# Designing a small binder for a DUF6917 domain protein, one edit at a time

The target is a DUF6917 domain-containing protein from Actinoplanes, and the sequence below may be a single domain of it. The binder is a minibinder of 75 residues. Structures and binding effects in this post are all computed predictions; nothing here was measured in a lab.

Target sequence: MNPHEDGPKRVVEAVLVKVLTHRRDDRGMTLESYASRCVRRGEVHELLTTDHEYTDPRMDRVSFLGFAEVTTAGVLDRGDEVLAGDRVIGTVLGFDACHFPNHYNILIRRDTPVTGPELGLTPEAAISFRQARGS

Starting design: MKDVKHITKEIKNYIKEEILSGKLPPENKEYAIGYLKSALNQIDDAMEVFDDDEEILYNLRRLKGYVKRVLKKLQ

Computed backbone of the complex, before any changes:
Amino acid sequence: MNPHEDGPKRVVEAVLVKVLTHRRDDRGMTLESYASRCVRRGEVHELLTTDHEYTDPRMDRVSFLGFAEVTTAGVLDRGDEVLAGDRVIGTVLGFDACHFPNHYNILIRRDTPVTGPELGLTPEAAISFRQARGS
Amino acid sequence: MKDVKHITKEIKNYIKEEILSGKLPPENKEYAIGYLKSALNQIDDAMEVFDDDEEILYNLRRLKGYVKRVLKKLQ
């Protein structure tokens, strides 16, 4: 390994351990001000989709994808692409840490919020987060 | 682009624009303290994840010291 080599940031990898199927129109989440979070191997975080913008005062419309266990650690940035297998399913919007330090809710921006089954997700689905082009 | 570039920039910008600007309203002080404490936790996590990268560690140690000094001024 060449520690001095400049390159794109590390792809964060995770595996879906539970699929969630519900949605809320009145969730009332407030995003952390941080646009970035470091995640460690073995951490389990909740994934949600929303059509909110990061500047909205509250994240009310959310649809749940599931819980994902991190298998390759790294840093998640707002705007990173989120993939299920090879398919981009949205971009990182931000984080809700209302249960800090136990886990984060990772919000994924989409034009249409979707649940895990609506994307065809099943347990053991590969999830990854990668730097978007032009970042 | 280095793995910690965005998180470092964001923390520094928050401090400069929200805390050092002279415009931190008293009602936002608790939020600012929470932000900085969360930043310290993130820096520590990143130092663990990138413990074999001396360039990243050097930058994270400098950032940690800066955040600690600002936090001390608020408390």

The starting design opens with a short loop at Met1, runs into a first helix, and then a second helix that ends near Phe50. How it sits on the target is an open question, because the model did not settle on a placement it could trust. No contact between the two proteins can therefore be named at the outset. Each variant below was compared with the current lead, which at first is this starting design.

## 1. Met1 to Phe

Under Met1 to Phe, predicted affinity for the target went down, so the starting design stayed as the current lead. Met1 sits in the loop ahead of the first helix. The edit swaps a flexible hydrophobic side chain for a rigid aromatic one. Neither version was placed reliably, so the contacts cannot explain the result.

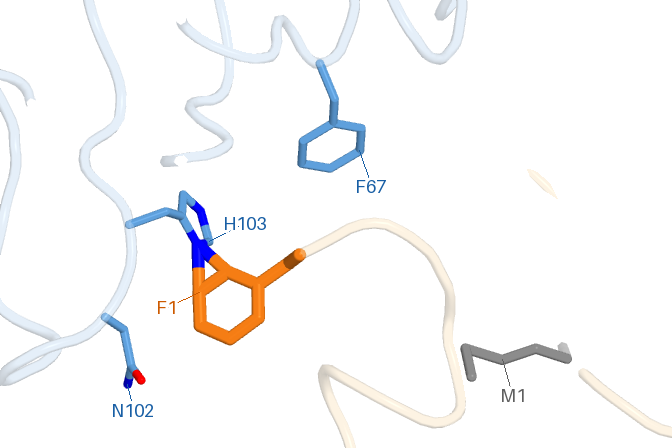
Met1 to Phe, with the old binder laid onto the new pose: the old side chain is gray, the new one orange, and the target's Phe67, Asn102 and His103 blue. Dashes in these pictures mark polar contacts in a single prediction; the text goes by what most predictions agree on, which may be fewer bonds.

## 2. Glu10 to Leu

Seemingly, the Glu10 to Leu variant's predicted affinity for the target was lower than that of the current lead, and the edit was not kept. Glu10 lies in the first helix. Leucine removes its negative charge and its ability to hydrogen bond. That loss of polarity may have hurt, but without a dependable pose before or after, no partner on the target can be named.

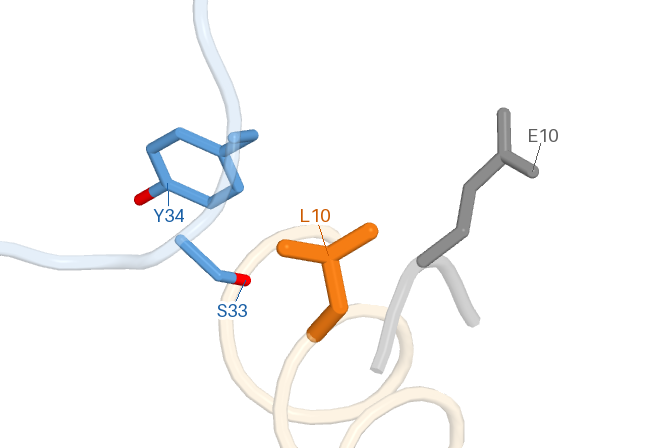
Glu10 to Leu, with the old binder laid onto the new pose, near the target's Ser33 and Tyr34.

## 3. Lys2 to Thr

Lys2 to Thr was predicted to weaken binding to the target, and the lead did not change. Lys2 is in the opening loop, where its long side chain carries a positive charge. Threonine is short and neutral. Losing reach and charge is a possible cause, though the model gave no firm position for either residue against the target.

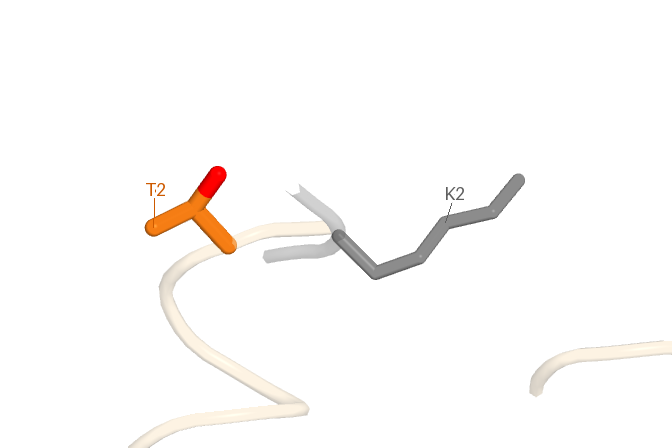
Lys2 to Thr, with the old binder laid onto the new pose; no target residue is close enough to be drawn.

## 4. Lys2 to Val

It seems that Lys2 to Val, when placed in the current lead, was unfavorable to binding, again only as a prediction. The edit was left out. Valine, like threonine, is short and uncharged, and it is also hydrophobic. The shared loss of a long, positive side chain would fit both variants, but with the interface still unresolved this remains a guess.

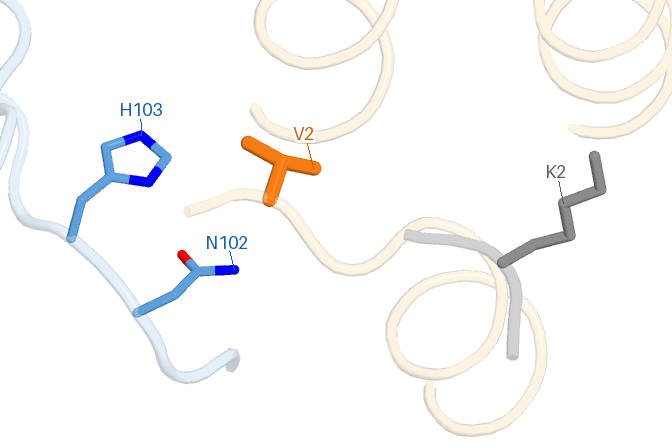
Lys2 to Val, with the old binder laid onto the new pose, near the target's Asn102 and His103.

## 5. Val49 to Asp

The Val49 to Asp variant was a drop: it was predicted to bind the target worse than the current lead. Val49 is near the end of the second helix. The edit puts a negative charge where there had been a compact hydrophobic side chain. If this position faces a surface that favors hydrophobic contact, aspartate would suit it poorly, but the uncertain poses cannot confirm that.

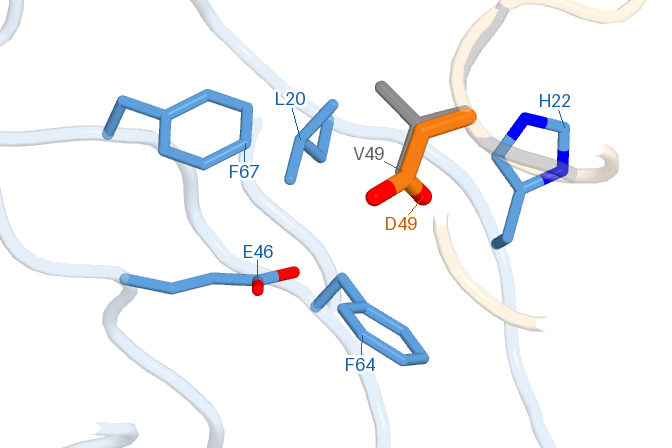
Val49 to Asp, with the old binder laid onto the new pose, near the target's Leu20, His22, Glu46, Phe64 and Phe67.

## 6. Glu10 to Phe

For Glu10 to Phe, predicted binding to the target was lower, and the starting design remained the lead. This returns to the first helix, with a large aromatic side chain instead of leucine. Both replacements give up the charge and polarity of glutamate, which may be what they have in common. Once more, neither the old residue nor the new one had a trustworthy contact.

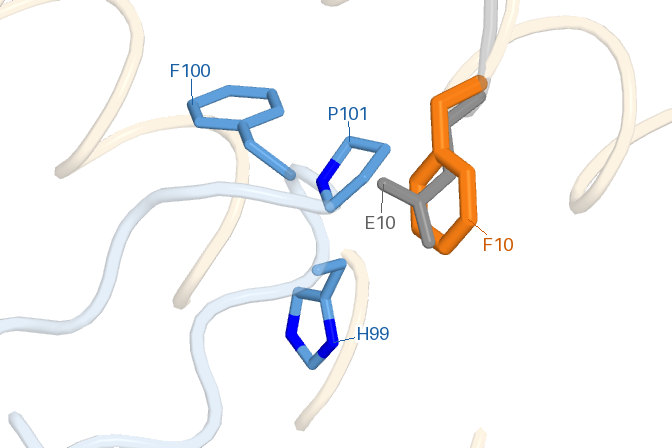
Glu10 to Phe, with the old binder laid onto the new pose, near the target's His99, Phe100 and Pro101.

## 7. Phe50 to Leu

Under Phe50 to Leu, affinity for the target was predicted to go down, and the edit was set aside. Phe50 is in the loop just after the second helix. Leucine stays hydrophobic but is smaller and lacks the aromatic ring. The lost ring may matter, although the model could not show what either side chain touched.

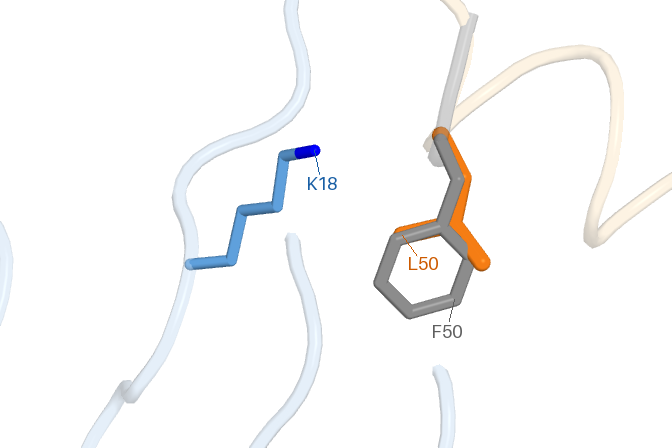
Phe50 to Leu, with the old binder laid onto the new pose, near the target's Lys18.

## 8. Tyr35 to Gln

Seemingly, the Tyr35 to Gln variant's affinity for the target was far higher than that of the current lead, according to the predictions. It became the new lead.

Position 35 is in the second helix. What Tyr35 did at the interface is unknown, since the earlier pose was unreliable. Gln35 was placed with a hydrogen bond from its side chain to the target's Ser33 and another from its backbone to the target's Tyr34. A slimmer, uncharged polar side chain may simply suit this polar loop better than a bulky aromatic one.

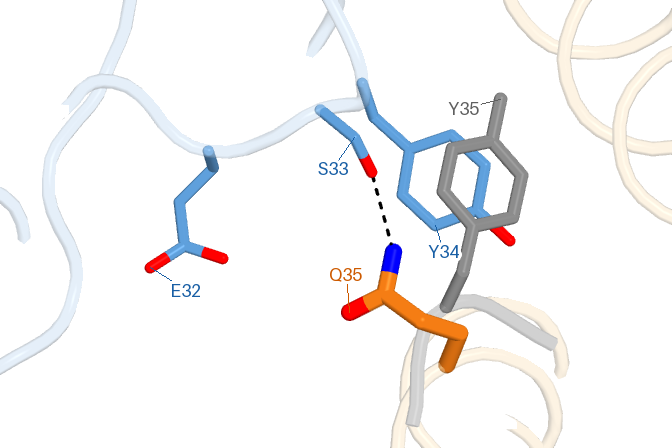
Tyr35 to Gln, near the target's Glu32, Ser33 and Tyr34.

## 9. Gln42 to Asp

Gln42 to Asp was predicted to weaken binding to the target severely, so the lead kept its glutamine. Gln42 lies about two turns further along the second helix than Gln35. In the lead, its side chain rested against the target's Arg37 and hydrogen bonded to the backbone of the target's Cys38. With Asp42, the model no longer found a placement it could trust. Aspartate is shorter as well as charged, so it may not reach the same partners.

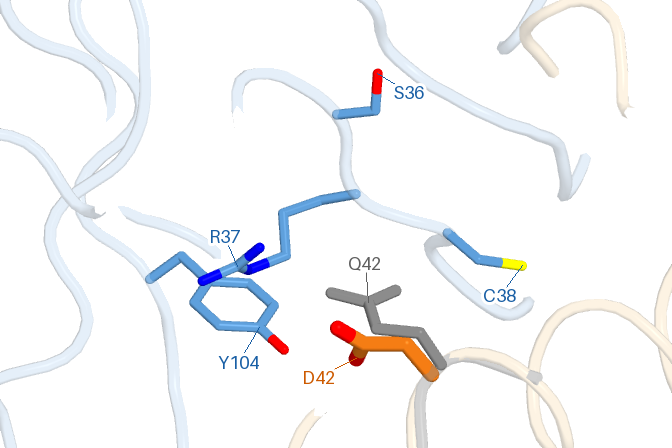
Gln42 to Asp, with the variant laid onto the earlier design's pose, near the target's Ser36, Arg37, Cys38 and Tyr104.

## 10. Tyr14 to Trp

It seems that Tyr14 to Trp, when placed in the current lead, was strongly unfavorable to binding, as far as the model can tell. The edit was not carried forward. Tyr14, in the first helix, made only slight contact with the target's Tyr34. Trp14 pressed against that same residue more fully. Judged by this contact alone, the variant should have looked better, so the contacts do not explain the large predicted loss.

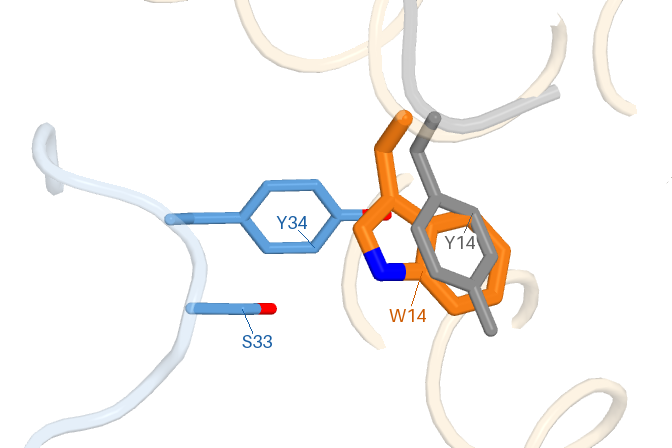
Tyr14 to Trp, near the target's Ser33 and Tyr34.

## 11. Gln42 to Asn

The Gln42 to Asn variant was another drop, predicted to bind the target far worse than the lead. Asparagine keeps the neutral amide group of glutamine but is one carbon shorter. The contacts with the target's Arg37 and the Cys38 backbone again gave way to an unreliable placement. Since aspartate and asparagine differ in charge but share the shorter length, reach is the likelier reason that both fared badly.

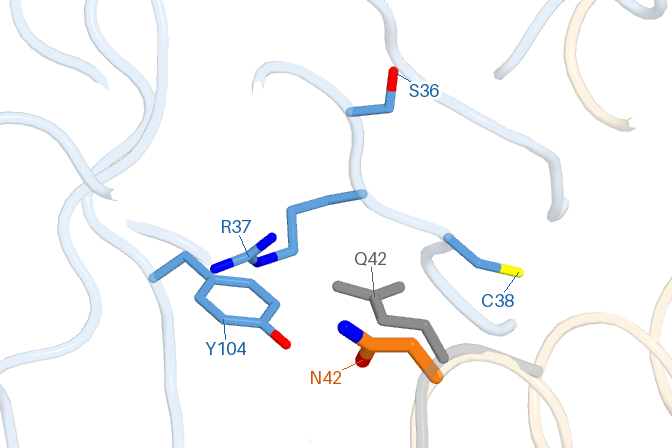
Gln42 to Asn, with the variant laid onto the earlier design's pose, near the target's Ser36, Arg37, Cys38 and Tyr104.

## 12. Asn41 to Lys

For Asn41 to Lys, predicted binding to the target was higher, and this variant became the current lead, now carrying Gln35 and Lys41. Asn41, in the second helix, had no steady contact with the target. Lys41 came close to the target's Arg40, which is also positively charged. Like charges repel, so this one contact would argue against the edit. The predicted gain is plain, but its cause is not visible in the contacts.

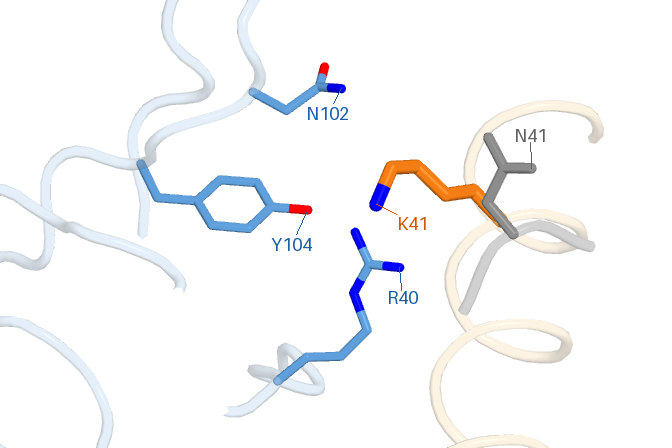
Asn41 to Lys, near the target's Arg40, Asn102 and Tyr104.

## 13. Ile7 to Leu

Under Ile7 to Leu, predicted affinity for the target went up, and the edit joined Gln35 and Lys41 in the lead. Ile7, in the first helix, had touched the target's Ser36 and Val75; Leu7 kept only Ser36.

Other parts of the interface moved too. The binder's Lys2 now lay against the target's Gly7, Pro8 and Lys9, while Gln35 lost its hydrogen bond to the target's Ser33. The new contacts of the opening loop may account for the gain, since those at position 7 itself shrank.

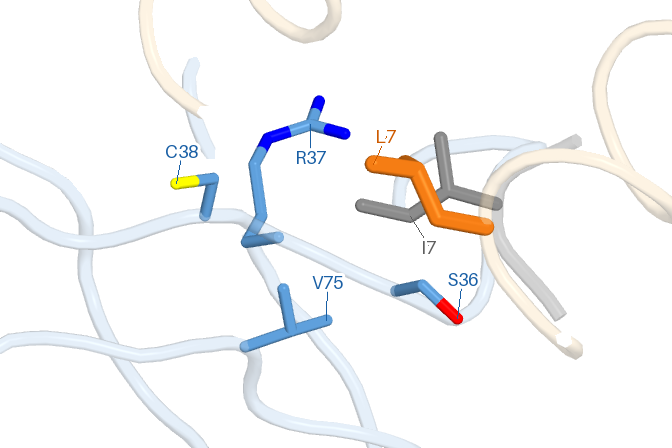
Ile7 to Leu, near the target's Ser36, Arg37, Cys38 and Val75.

## 14. Glu48 to His

Seemingly, the Glu48 to His variant's predicted affinity for the target was about the same as that of the current lead, which kept its glutamate. Glu48, late in the second helix, formed a salt bridge with the target's Arg40. His48 instead hydrogen bonded to that arginine and lay against it.

Elsewhere, Gln35 regained its bond to the target's Ser33 and Lys41 moved away from Arg40, but Lys2 lost touch with the target's Lys9, and Val49 with Arg40. One polar link to Arg40 replacing another may explain the near tie.

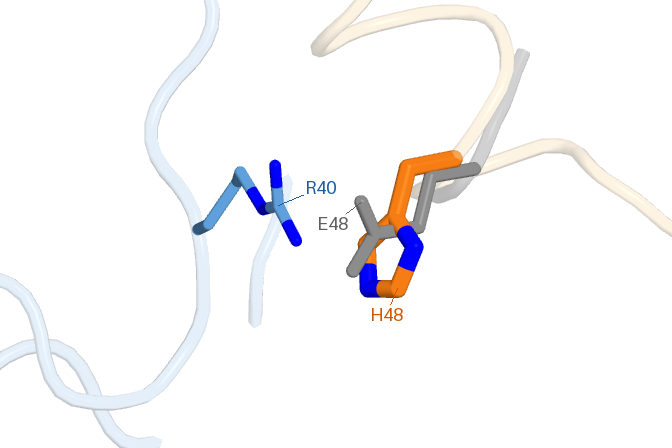
Glu48 to His, near the target's Arg40.

## 15. Val49 to Phe

Val49 to Phe was predicted to weaken binding to the target by a large margin, and valine stayed. In the lead, Val49 nestled against the target's Cys38, Arg40 and Ala73. With Phe49, the model lost its reliable placement. Phenylalanine is hydrophobic too, so its greater bulk is the more likely problem here.

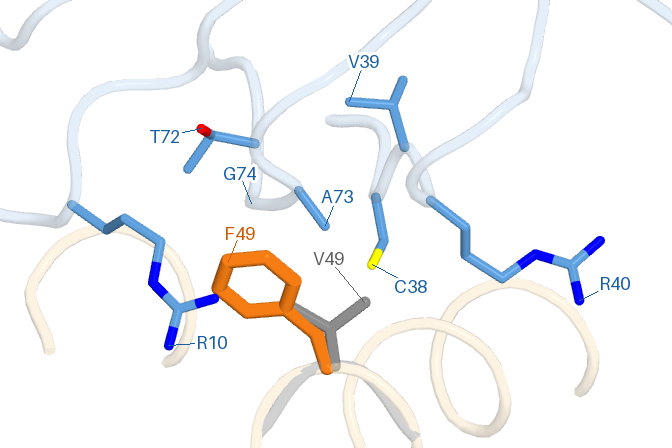
Val49 to Phe, with the variant laid onto the earlier design's pose, near the target's Arg10, Cys38, Val39, Arg40, Thr72, Ala73 and Gly74.

## 16. Lys2 to Arg

It seems that Lys2 to Arg, when placed in the current lead, was inconsequential for binding, with the two predicted to be about equal. The lead was unchanged. Lys2 had lain along the target's Asp6, Gly7, Pro8 and Lys9. Arg2 gave up that broad contact for a side-chain hydrogen bond to the backbone of Gly7. Both side chains are long and positively charged, which may be why one could stand in for the other.

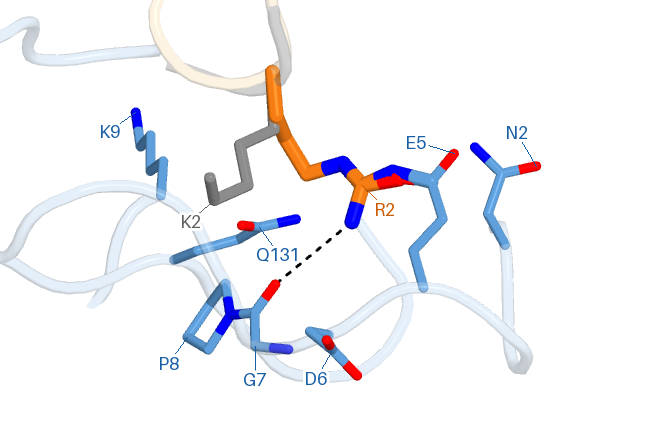
Lys2 to Arg, near the target's Asn2, Glu5, Asp6, Gly7, Pro8, Lys9 and Gln131.

## 17. Asp3 to Ser

The Asp3 to Ser variant brought no gain and no loss: its predicted binding was about the same, and it was not adopted. Asp3, in the opening loop, touched the target's Lys9 and hydrogen bonded to the backbone of the target's Arg10. Ser3 lost the first contact and kept the second.

Leu7 also gained the target's Val75, Gln35 regained Ser33, and the backbone of Val49 bonded to Arg10, while Lys2 lost Gly7 and Pro8. The hydrogen bond that survived may explain why a small polar residue could substitute for aspartate.

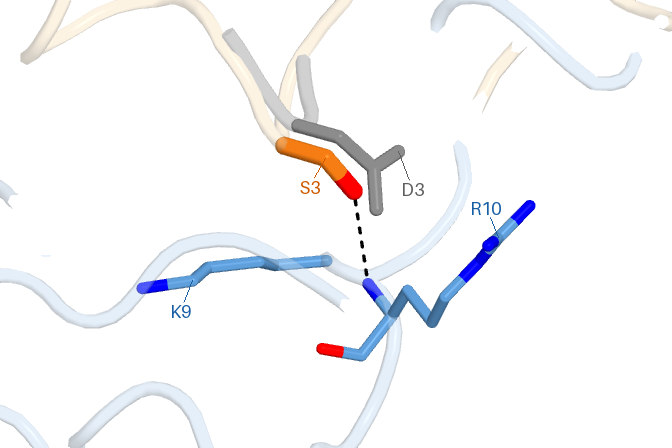
Asp3 to Ser, near the target's Lys9 and Arg10.

## 18. Ala46 to Glu

For Ala46 to Glu, predicted binding to the target was far lower, and alanine was retained. Ala46 is in the second helix, where its small side chain sat against the target's Cys38. Once glutamate was there, the model had no dependable pose. A long, charged side chain probably does not fit where a small, nonpolar one made close contact.

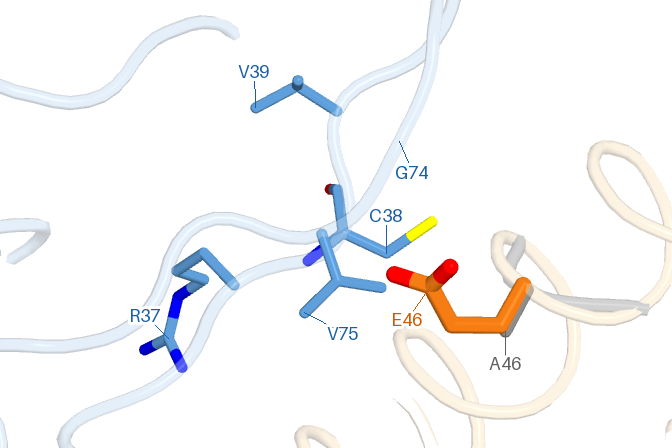
Ala46 to Glu, with the variant laid onto the earlier design's pose, near the target's Arg37, Cys38, Val39, Gly74 and Val75.

## 19. Ile11 to Leu

Under Ile11 to Leu, predicted affinity for the target went down, and the lead stayed as it was. Ile11, in the first helix, had only grazed the target's Tyr34, and Leu11 made fuller contact with it.

The binder's His6 also gained a hydrogen bond to the target's Asp77, Tyr14 touched Ser33, and Gln35 bonded to Glu32. Against that, Lys2 lost Gly7 and Pro8, and Glu10 lost its hydrogen bond to the backbone of the target's Ala35. That last loss may have contributed, but the mixed contacts do not settle the matter.

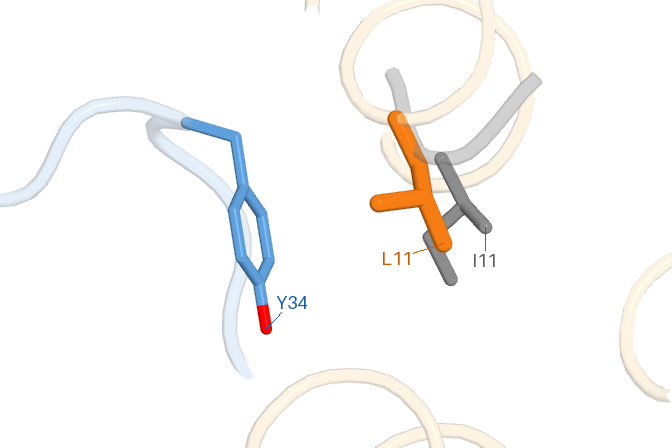
Ile11 to Leu, near the target's Tyr34.

## The final design

The overall best design carries three edits: Tyr35 to Gln, Asn41 to Lys and Ile7 to Leu. It was predicted to bind far better than the starting design, and its placement on the target is now a confident one, though still a model.

Final design: MKDVKHLTKEIKNYIKEEILSGKLPPENKEYAIGQLKSALKQIDDAMEVFDDDEEILYNLRRLKGYVKRVLKKLQ

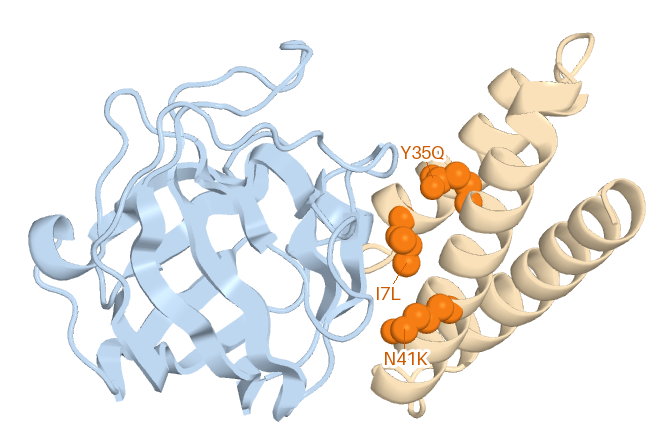
The whole final complex, with the target in pale blue, the binder in pale orange, and the side chains that differ from the start shown as orange spheres.

## What this target wants from a binder

The predictions favor a binder that lays its opening loop and first two helices across the target's loop from Gly7 to Arg10, the stretch from Ser33 to Arg40, and the nearby Ala73, Val75 and Asp77.

The second helix carries the most sensitive positions. Position 42 favors glutamine, which reaches the target's Arg37, Tyr104 and the Cys38 backbone; both shorter replacements were predicted to fail badly. Position 46 favors a small side chain against Cys38, and the one long, charged replacement tried did poorly. Position 49 favors a compact hydrophobic residue: phenylalanine was far worse, and aspartate was also worse, though that was judged before the pose was reliable. Position 35 favors glutamine over tyrosine, by a large margin.

The target's Arg40 invites negative charge, which Asp45 and Glu48 supply through salt bridges. Histidine at 48 was predicted to do about as well, so a negative charge is not strictly needed there. Lysine at 41 helped despite sitting near Arg40, so it is better taken as an observation than as a rule.

In the first helix, Glu10 appears worth keeping for its hydrogen bond to the Ala35 backbone, since both hydrophobic replacements looked worse, if on uncertain poses. Leucine is favored at 7, isoleucine at 11, and tyrosine rather than tryptophan at 14, with the reasons at 11 and 14 unclear.

In the opening loop, position 2 favors a long, positive side chain, with lysine and arginine about equal. Position 3 favors a polar one that can hydrogen bond to the Arg10 backbone, as both aspartate and serine do. Just past the second helix, Phe50 rests on the target's Arg10 and Val75, and the smaller leucine was predicted to be worse.

The things to avoid, then, are shortening position 42, adding bulk or charge at 46 and 49, and judging an edit only by how much more it touches. Tyr14 to Trp and Ile11 to Leu both gained contact with the target's Tyr34, and both were predicted to bind worse.